# A helical minibinder against a YceI-like protein

The target was a lipid/polyisoprenoid-binding YceI-like domain-containing protein from Alphaproteobacteria. The site lay mainly on loops and short helices, where tryptophan and proline rings sat among polar and charged side chains.

Target sequence: MNSFTRFSIAAAALLASPLAAHAAGAPRWTVDAAKSSLGFTGTQTGTKFHGTFKTFTADIAFSPDDLADSHIDVTVDLASASTGDSQRDTALPGKDWFDVSKSPQAVFTSNRITKTGANTYQAIGTLQLRGVTKPLTLPFTVTIAGDTAHATASADLLRTAFGVGQGPWQSGQWVALNVDVTIDLTATKMK

Starting minibinder, 88 residues: MKSYEEQKEELNKIMQAILKLMEIAKKNGDDDLEEKADKLFEEFLEKQDERIADYEKNDDNDDEDKEMYWFLKLLRREFQQKYNKLKK

Predicted structure:
Amino acid sequence: MNSFTRFSIAAAALLASPLAAHAAGAPRWTVDAAKSSLGFTGTQTGTKFHGTFKTFTADIAFSPDDLADSHIDVTVDLASASTGDSQRDTALPGKDWFDVSKSPQAVFTSNRITKTGANTYQAIGTLQLRGVTKPLTLPFTVTIAGDTAHATASADLLRTAFGVGQGPWQSGQWVALNVDVTIDLTATKMK
Amino acid sequence: MKSYEEQKEELNKIMQAILKLMEIAKKNGDDDLEEKADKLFEEFLEKQDERIADYEKNDDNDDEDKEMYWFLKLLRREFQQKYNKLKK
Repeated sequence: MNSFTRFSIAAAALLASPLAAHAAGAPRWTVDAAKSSLGFTGTQTGTKFHGTFKTFTADIAFSPDDLADSHIDVTVDLASASTGDSQRDTALPGKDWFDVSKSPQAVFTSNRITKTGANTYQAIGTLQLRGVTKPLTLPFTVTIAGDTAHATASADLLRTAFGVGQGPWQSGQWVALNVDVTIDLTATKMK
Repeated sequence: MKSYEEQKEELNKIMQAILKLMEIAKKNGDDDLEEKADKLFEEFLEKQDERIADYEKNDDNDDEDKEMYWFLKLLRREFQQKYNKLKK
């Protein structure tokens, strides 16, 4: 009878300790839209042009010390693209380009985040754009100072892999196939 | 009657042919070919500008007509820019 009571107390303590350790997750971050940009650079008839997406949201859980529980999910309002050129900006939401009426958003979803250097990482995931989903690994650099993080990333995309630029726009003869994406984010840790 | 997709491809083929003529003319220093390319370029743009103006006058454009109009304006501008670069 006395051995049974001691066993019960020990078993309860062991079960509680492992379950309590699984309660923590990576800290969440809120993007400061005023200090952040999501840009792209294309080449049109041999001349580079720059655009930005004015509206995007991000769901970020990130700790350098807990990459297994970290994730980065970004949703871009494709209609918010602005290049400072009225003809480009009128065409971009249309059927030949982003096809916003069918696919209003681009979505990046991370599957895994790995460290590649002192302040450098990779977000391994997928990009959905114009209804097409492709693998995308997004290398980024992040500096964290207190509750503020500053992150930069870049990617080279083949626009035609997503069907962006239909018909005569497919060949690269008018608009280059490669598009450089640049990301500059400032975020604050959620409390 | 040709679809908008067939029309876009046909326009692109004509524009590429005119650009190729100017490219050859400049490469070879062929002033007579350059003059012929300039004439074809001007006549083709005049036709496109008339078509663009017709879209601008029409209050009854459907969504496909609007997409074609935006395509014509953008491609016309790119064609002009590329032609000008070849002549310099």

All structures and binding effects described here were computed, and none was measured in an experiment.

In the starting model, the binder met the site with helices 1 and 3. Its Met15, Leu19, Phe71, Leu74, Leu75 and Phe79 gathered around the rings of target Pro168, Trp169 and Trp174. Around them, other binder side chains reached target Gln44, Thr45 and Thr47, the stretch from Asp85 to Asp96, and Gln173. Each candidate carried a single mutation and was compared with the reference, the best design up to that point.

## Around target Trp174

The verdict on Glu78→Lys was greatly reduced predicted binding. In the reference, this helix 3 glutamate hydrogen-bonded to target Gln44 and Thr45 and rested against Gln44 and Trp174. With lysine, the binder could not be placed reliably on the target, so no new contacts could be read. A longer, positively charged side chain may have been hard to accommodate there. The mutation was dropped.

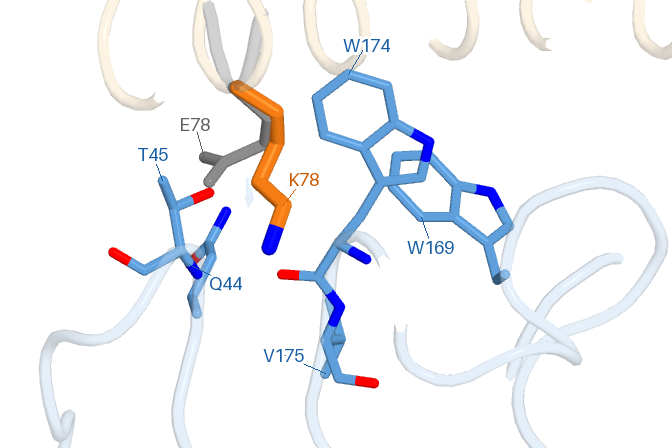
Glu78→Lys laid onto the reference pose near target Gln44, Thr45 and Trp174, with the old side chain in gray, the new one in orange and target residues in blue. These views use one predicted model apiece and draw its polar contacts as dashes; the description keeps to bonds found in a majority of the models.

The modelled grip of the Asn12→Met candidate loosened sharply. Asn12, on binder helix 1, had lain against target Pro168 while hydrogen-bonding to Gln173 and Trp174. The methionine candidate yielded no trustworthy complex. Methionine is longer and lacks the amide that made those bonds, which suggested that the position needed a compact polar group. Asparagine stayed.

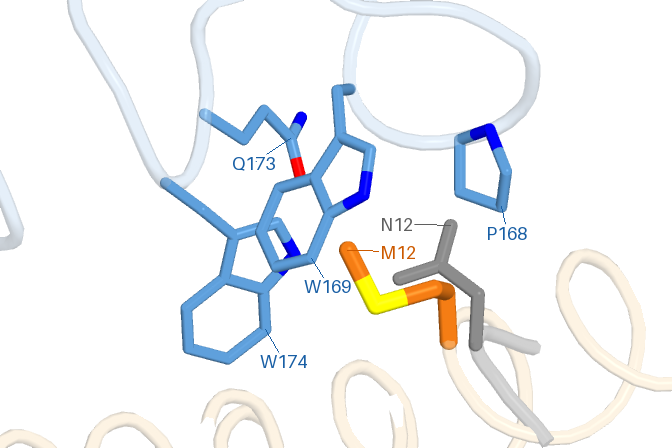
Asn12→Met with target Pro168, Trp169, Gln173 and Trp174.

Next Glu78→Ala was examined, and predicted binding was enhanced by it. Alanine gave up the glutamate's hydrogen bonds to target Gln44 and Thr45 but still touched Trp174. Elsewhere, binder Gln81 gained a hydrogen bond to target Thr45, while binder Lys82 lost its contact with that residue. Target Gln87 acquired a contact with binder Trp70 and a hydrogen bond from binder Arg77. A plausible reading was that the small methyl group spared the cost of stripping water from a charge and let neighbouring side chains settle against the target. This candidate became the reference.

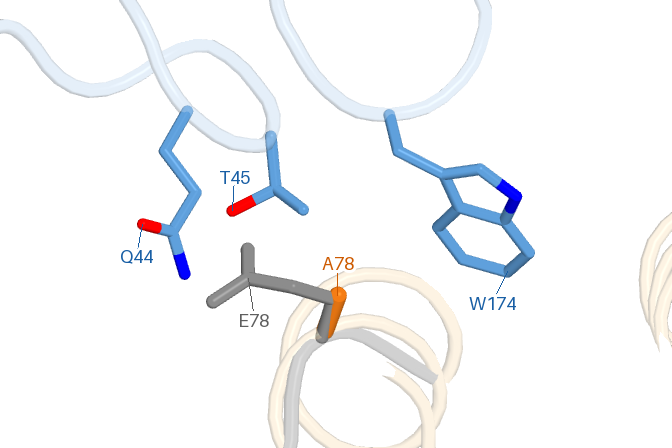
Glu78→Ala with target Gln44, Thr45 and Trp174.

For Leu75→Met, the computed verdict was essentially unchanged binding. Leucine at this helix 3 position contacted target Trp169 and Trp174, and methionine kept those partners while also reaching Pro168. Either nonpolar side chain appeared to serve, and the added contact brought no evident benefit. Leucine was retained.

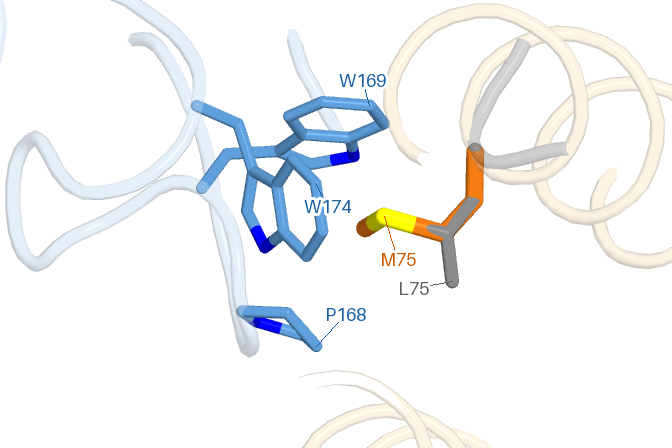
Leu75→Met with target Pro168, Trp169 and Trp174.

The predicted hold of the Leu19→Phe candidate on the target weakened. Like the leucine before it, this helix 1 phenylalanine leaned on target Trp174, and binder Gln16 gained a hydrogen bond to target Gln173. The contacts therefore did not explain the loss, although a rigid ring may have fitted less comfortably than leucine. The mutation was set aside.

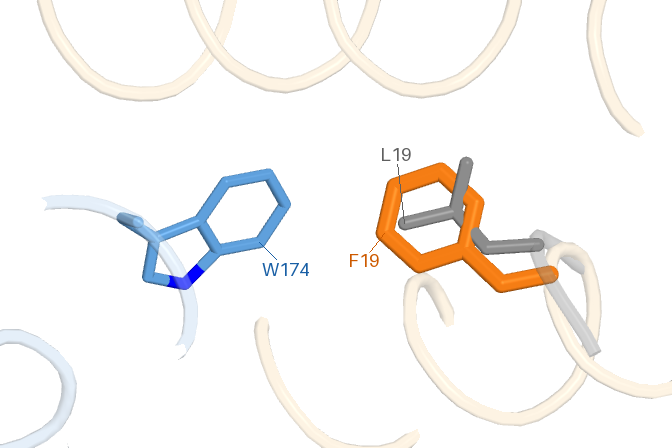
Leu19→Phe beside target Trp174.

## The edges at target Gly167 and Thr90

When Glu9→Leu was examined, computed binding was largely unaffected. The glutamate, on binder helix 1, only grazed target Pro168, whereas leucine lay against Gly167 and Pro168. The position was probably too peripheral for this extra nonpolar contact to matter, and the reference kept its glutamate.

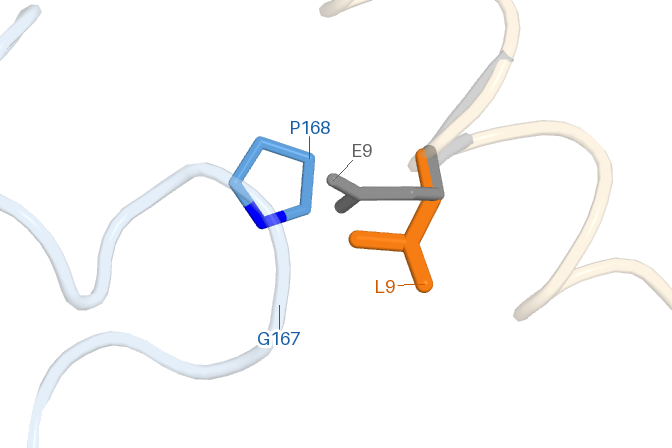
Glu9→Leu with target Gly167 and Pro168.

The verdict on Trp70→His was little change in predicted binding. The helix 3 tryptophan touched target Gln87 and Thr90, and the smaller histidine reached only Thr90. The full bulk of the indole ring, along with its contact to Gln87, thus seemed dispensable. Histidine offered no advantage and was not carried forward.

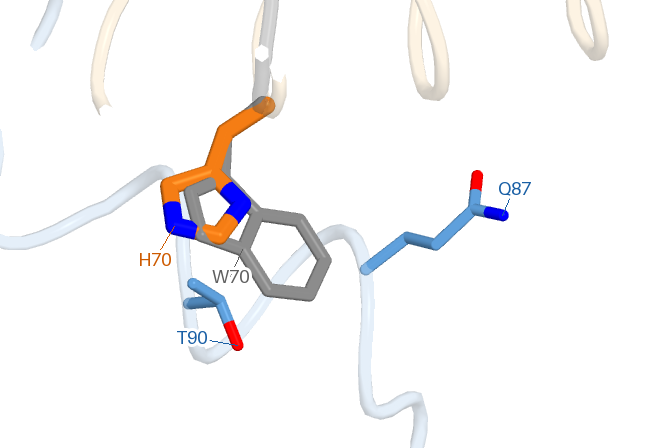
Trp70→His with target Gln87 and Thr90.

## Helix 3 against the target tryptophans

With Leu74→Lys, the binder's predicted grip slackened severely. Leu74 had rested on target Trp169, and the lysine candidate had no dependable bound arrangement. Lysine has a hydrocarbon stem, but its charged tip needs water or a polar partner. Forcing that tip into a nonpolar part of the interface was the likely penalty, and leucine remained.

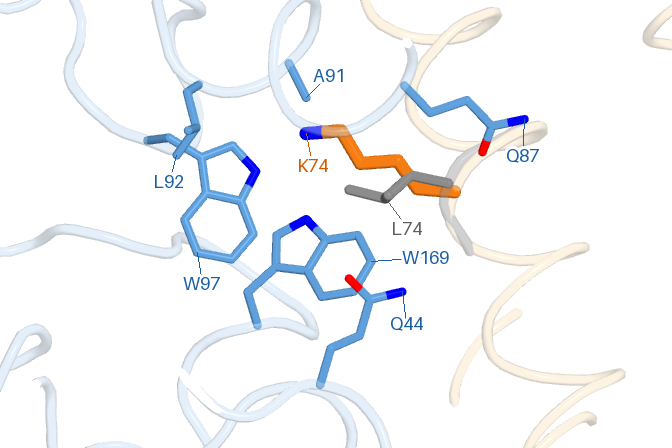
Leu74→Lys laid onto the reference pose, with target residues including Ala91, Leu92, Trp97 and Trp169.

Ala78→Tyr was then examined, and modelled binding was greatly diminished by it. Alanine had sat against target Trp174, but with tyrosine the binder's placement became uncertain. An aromatic ring can pair well with tryptophan if it has room. Since neutral tyrosine and charged lysine had both fared badly here, while alanine had improved on glutamate, limited space was the simplest inference. Alanine was kept.

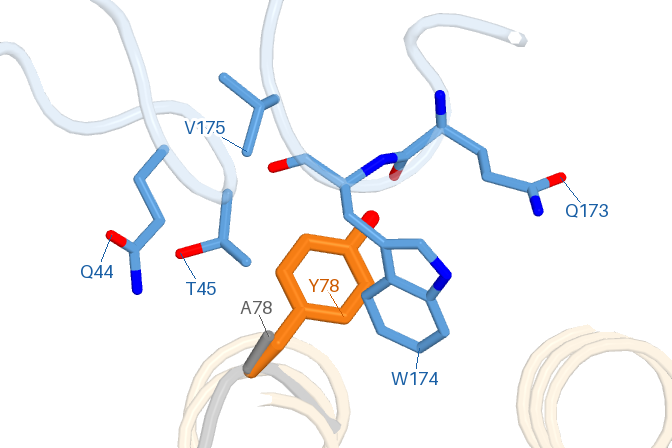
Ala78→Tyr laid onto the reference pose near target Gln44, Thr45, Gln173 and Trp174.

## Helix 1 and the target loop at Asp96

The computed verdict on Lys8→Asn was much weaker binding. Lys8, on binder helix 1, formed a salt bridge with target Asp96 and lay along Pro168. Asparagine preserved the proline contact but lost the salt bridge. Binder Tyr4 gained contacts with target Lys95 and Asp96, including a hydrogen bond to the latter, yet these evidently did not compensate. The result pointed to the value of a long, positive side chain opposite Asp96, and lysine stayed.

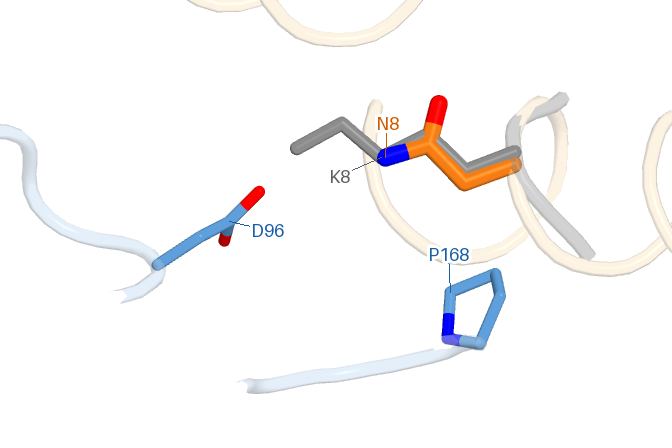
Lys8→Asn with target Asp96 and Pro168.

The predicted grip of the Ala17→Leu candidate neither tightened nor loosened appreciably. Although this position belonged to binder helix 1, neither side chain made a lasting contact with the target. The added hydrophobic surface presumably had no partner across the interface, and the mutation was not adopted.

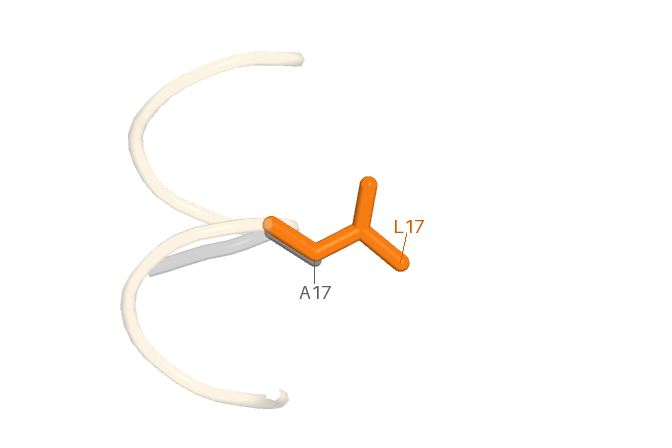
Ala17→Leu, with no target residue near enough to be drawn.

Glu67→Gln was examined next, and it left predicted binding about the same. The helix 3 glutamate lay against target Gly94 and Lys95 and hydrogen-bonded to the Lys95 backbone. Glutamine kept the interactions with Lys95, though not the Gly94 contact. Meanwhile binder Gln16 gained a hydrogen bond to target Gln173, and binder Trp70 lost touch with target Gln87. The negative charge seemed unnecessary when an amide of similar shape could make the backbone bond. The reference was unchanged.

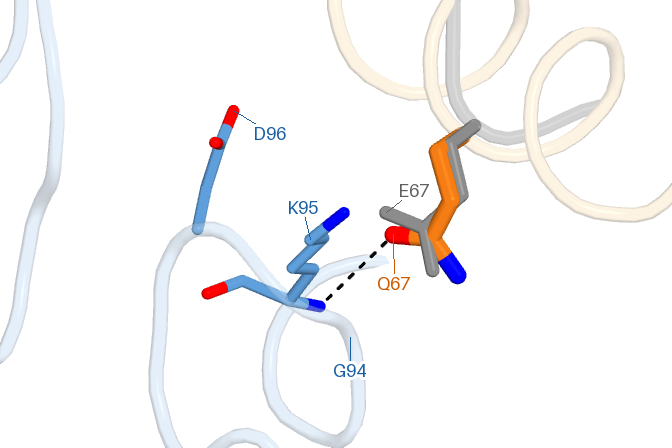
Glu67→Gln with target Gly94, Lys95 and Asp96.

## The target helix at Gln87 and Arg88

The verdict on Arg77→Thr was improved predicted binding. Arginine at this helix 3 position made a salt bridge with target Asp85 and both touched and hydrogen-bonded to Gln87, but it also lay close to the positive charge of target Arg88. Threonine kept only a hydrogen bond to Gln87. Elsewhere, binder Gln16 gained a hydrogen bond to target Gln173, binder Lys82 regained contact with target Thr45, and binder Trp70 lost its contact with Gln87.

Relief from the repulsion, perhaps helped by these adjustments, may have outweighed the lost salt bridge. A charge feels all its charged neighbours, so an attractive pairing cannot be judged in isolation. This candidate, carrying Thr77 together with Ala78, became the reference.

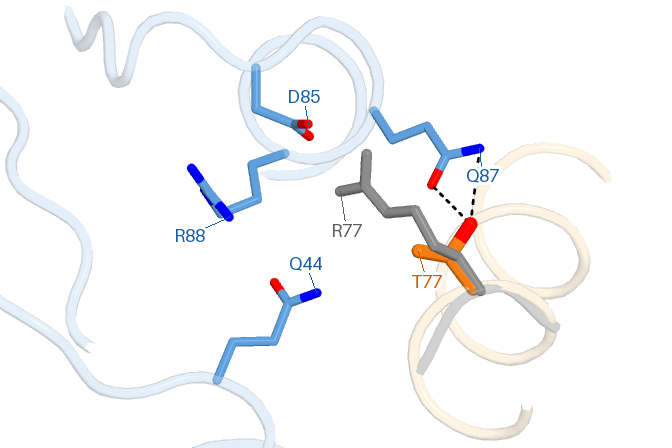
Arg77→Thr with target Gln44, Asp85, Gln87 and Arg88.

## The target loops bearing Trp174 and Lys95

The modelled hold of the Asn12→Asp candidate stayed about level. In the current reference, binder Asn12 touched target Pro168 and hydrogen-bonded to Trp174, and aspartate did the same. These side chains are nearly alike in size, and each offers an oxygen that can accept a hydrogen bond. Set beside the methionine result, this suggested that shape and hydrogen bonding mattered more here than charge. Asparagine was retained.

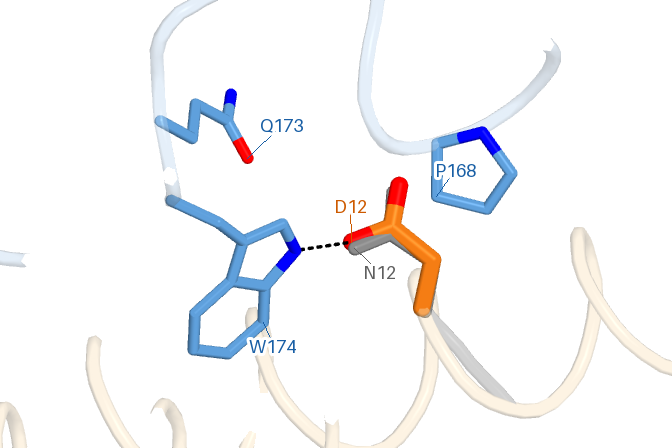
Asn12→Asp with target Pro168, Gln173 and Trp174.

When Glu67→Phe was examined, predicted binding was diminished. Phenylalanine still touched target Lys95 but lost the hydrogen bond to its backbone and the contact with Gly94. Binder Glu5 also came near the like charge of target Asp96. Because glutamine had given up both the charge and the Gly94 contact without evident harm, the missing backbone bond was a likelier cause, possibly compounded by the new repulsion. Glutamate stayed.

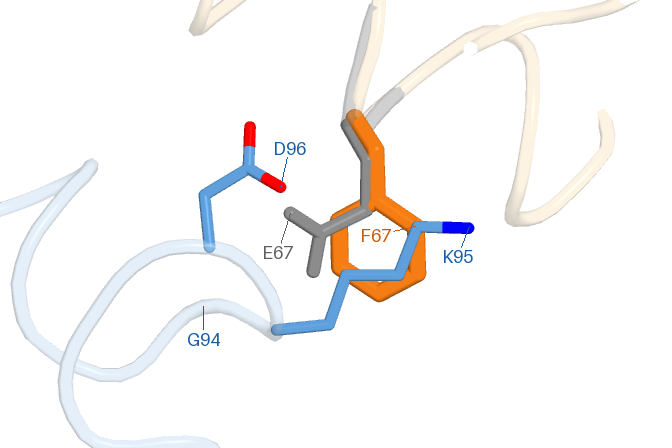
Glu67→Phe with target Gly94, Lys95 and Asp96.

For Ala78→Lys, the verdict was a steep fall in computed binding. Where binder Ala78 had nestled against target Trp174, lysine left no credible model of the complex. The outcome echoed that of lysine in the starting design and supported the inference that this spot could not house a long, charged side chain. The mutation was discarded.

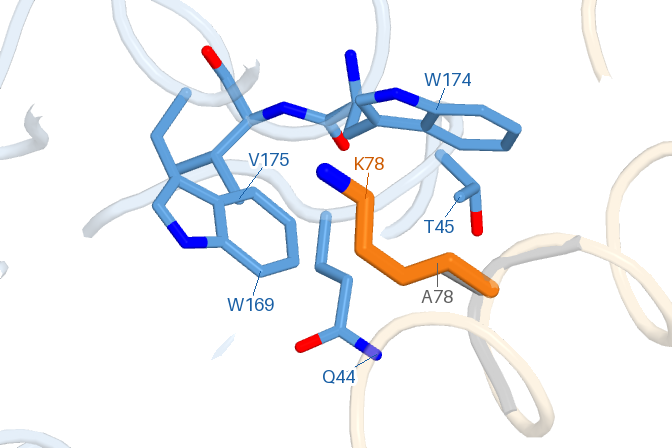
Ala78→Lys laid onto the reference pose near target Gln44, Thr45, Trp169 and Trp174.

## The interface as a whole

The best design was Arg77→Thr/Glu78→Ala. It was predicted to bind better than the starting design, and its interface was modelled with confidence.

Final sequence: MKSYEEQKEELNKIMQAILKLMEIAKKNGDDDLEEKADKLFEEFLEKQDERIADYEKNDDNDDEDKEMYWFLKLLRTAFQQKYNKLKK

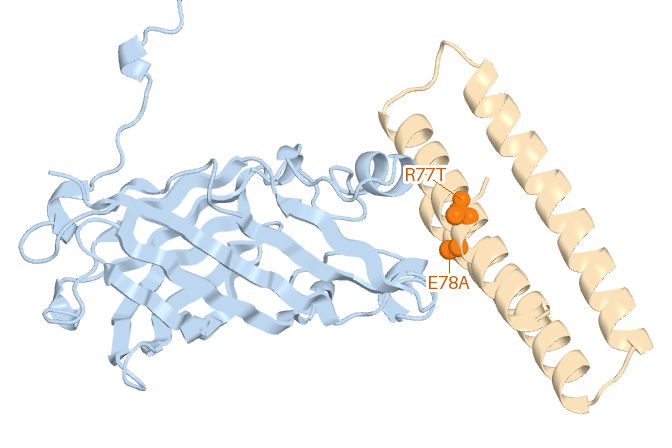
The whole final complex, with the target in pale blue, the binder in pale orange and the side chains changed by Arg77→Thr/Glu78→Ala as orange spheres.

In this model, a nonpolar binder face covered the target's rings. Binder Met15, Leu19, Leu75, Ala78 and Phe79 surrounded target Trp174, while binder Phe71, Leu74 and Leu75 met target Trp169, with Leu74 also reaching Trp97. At the margin, binder Gln16 and Lys82 hydrogen-bonded to target Gln173, and binder Gln81 and Lys85 to the target segment from Gln44 to Thr47. Several of these positions were never mutated, so their importance rested on contacts alone.

Among the binder positions tested, the predictions favored a very small side chain at 78, leucine at 19 and 74, and leucine or methionine at 75. Around that core they favored lysine at 8 opposite target Asp96, a short hydrogen-bond acceptor at 12 for target Trp174, glutamate or glutamine at 67 for the target Lys95 backbone, and small, neutral threonine at 77 beside target Gln87. They were indifferent to the mutations tried at 9, 17 and 70. They weighed against bulk or charge at 78, lysine at 74, methionine at 12, phenylalanine at 19 or 67, loss of the salt bridge at 8, and an arginine at 77 next to target Arg88.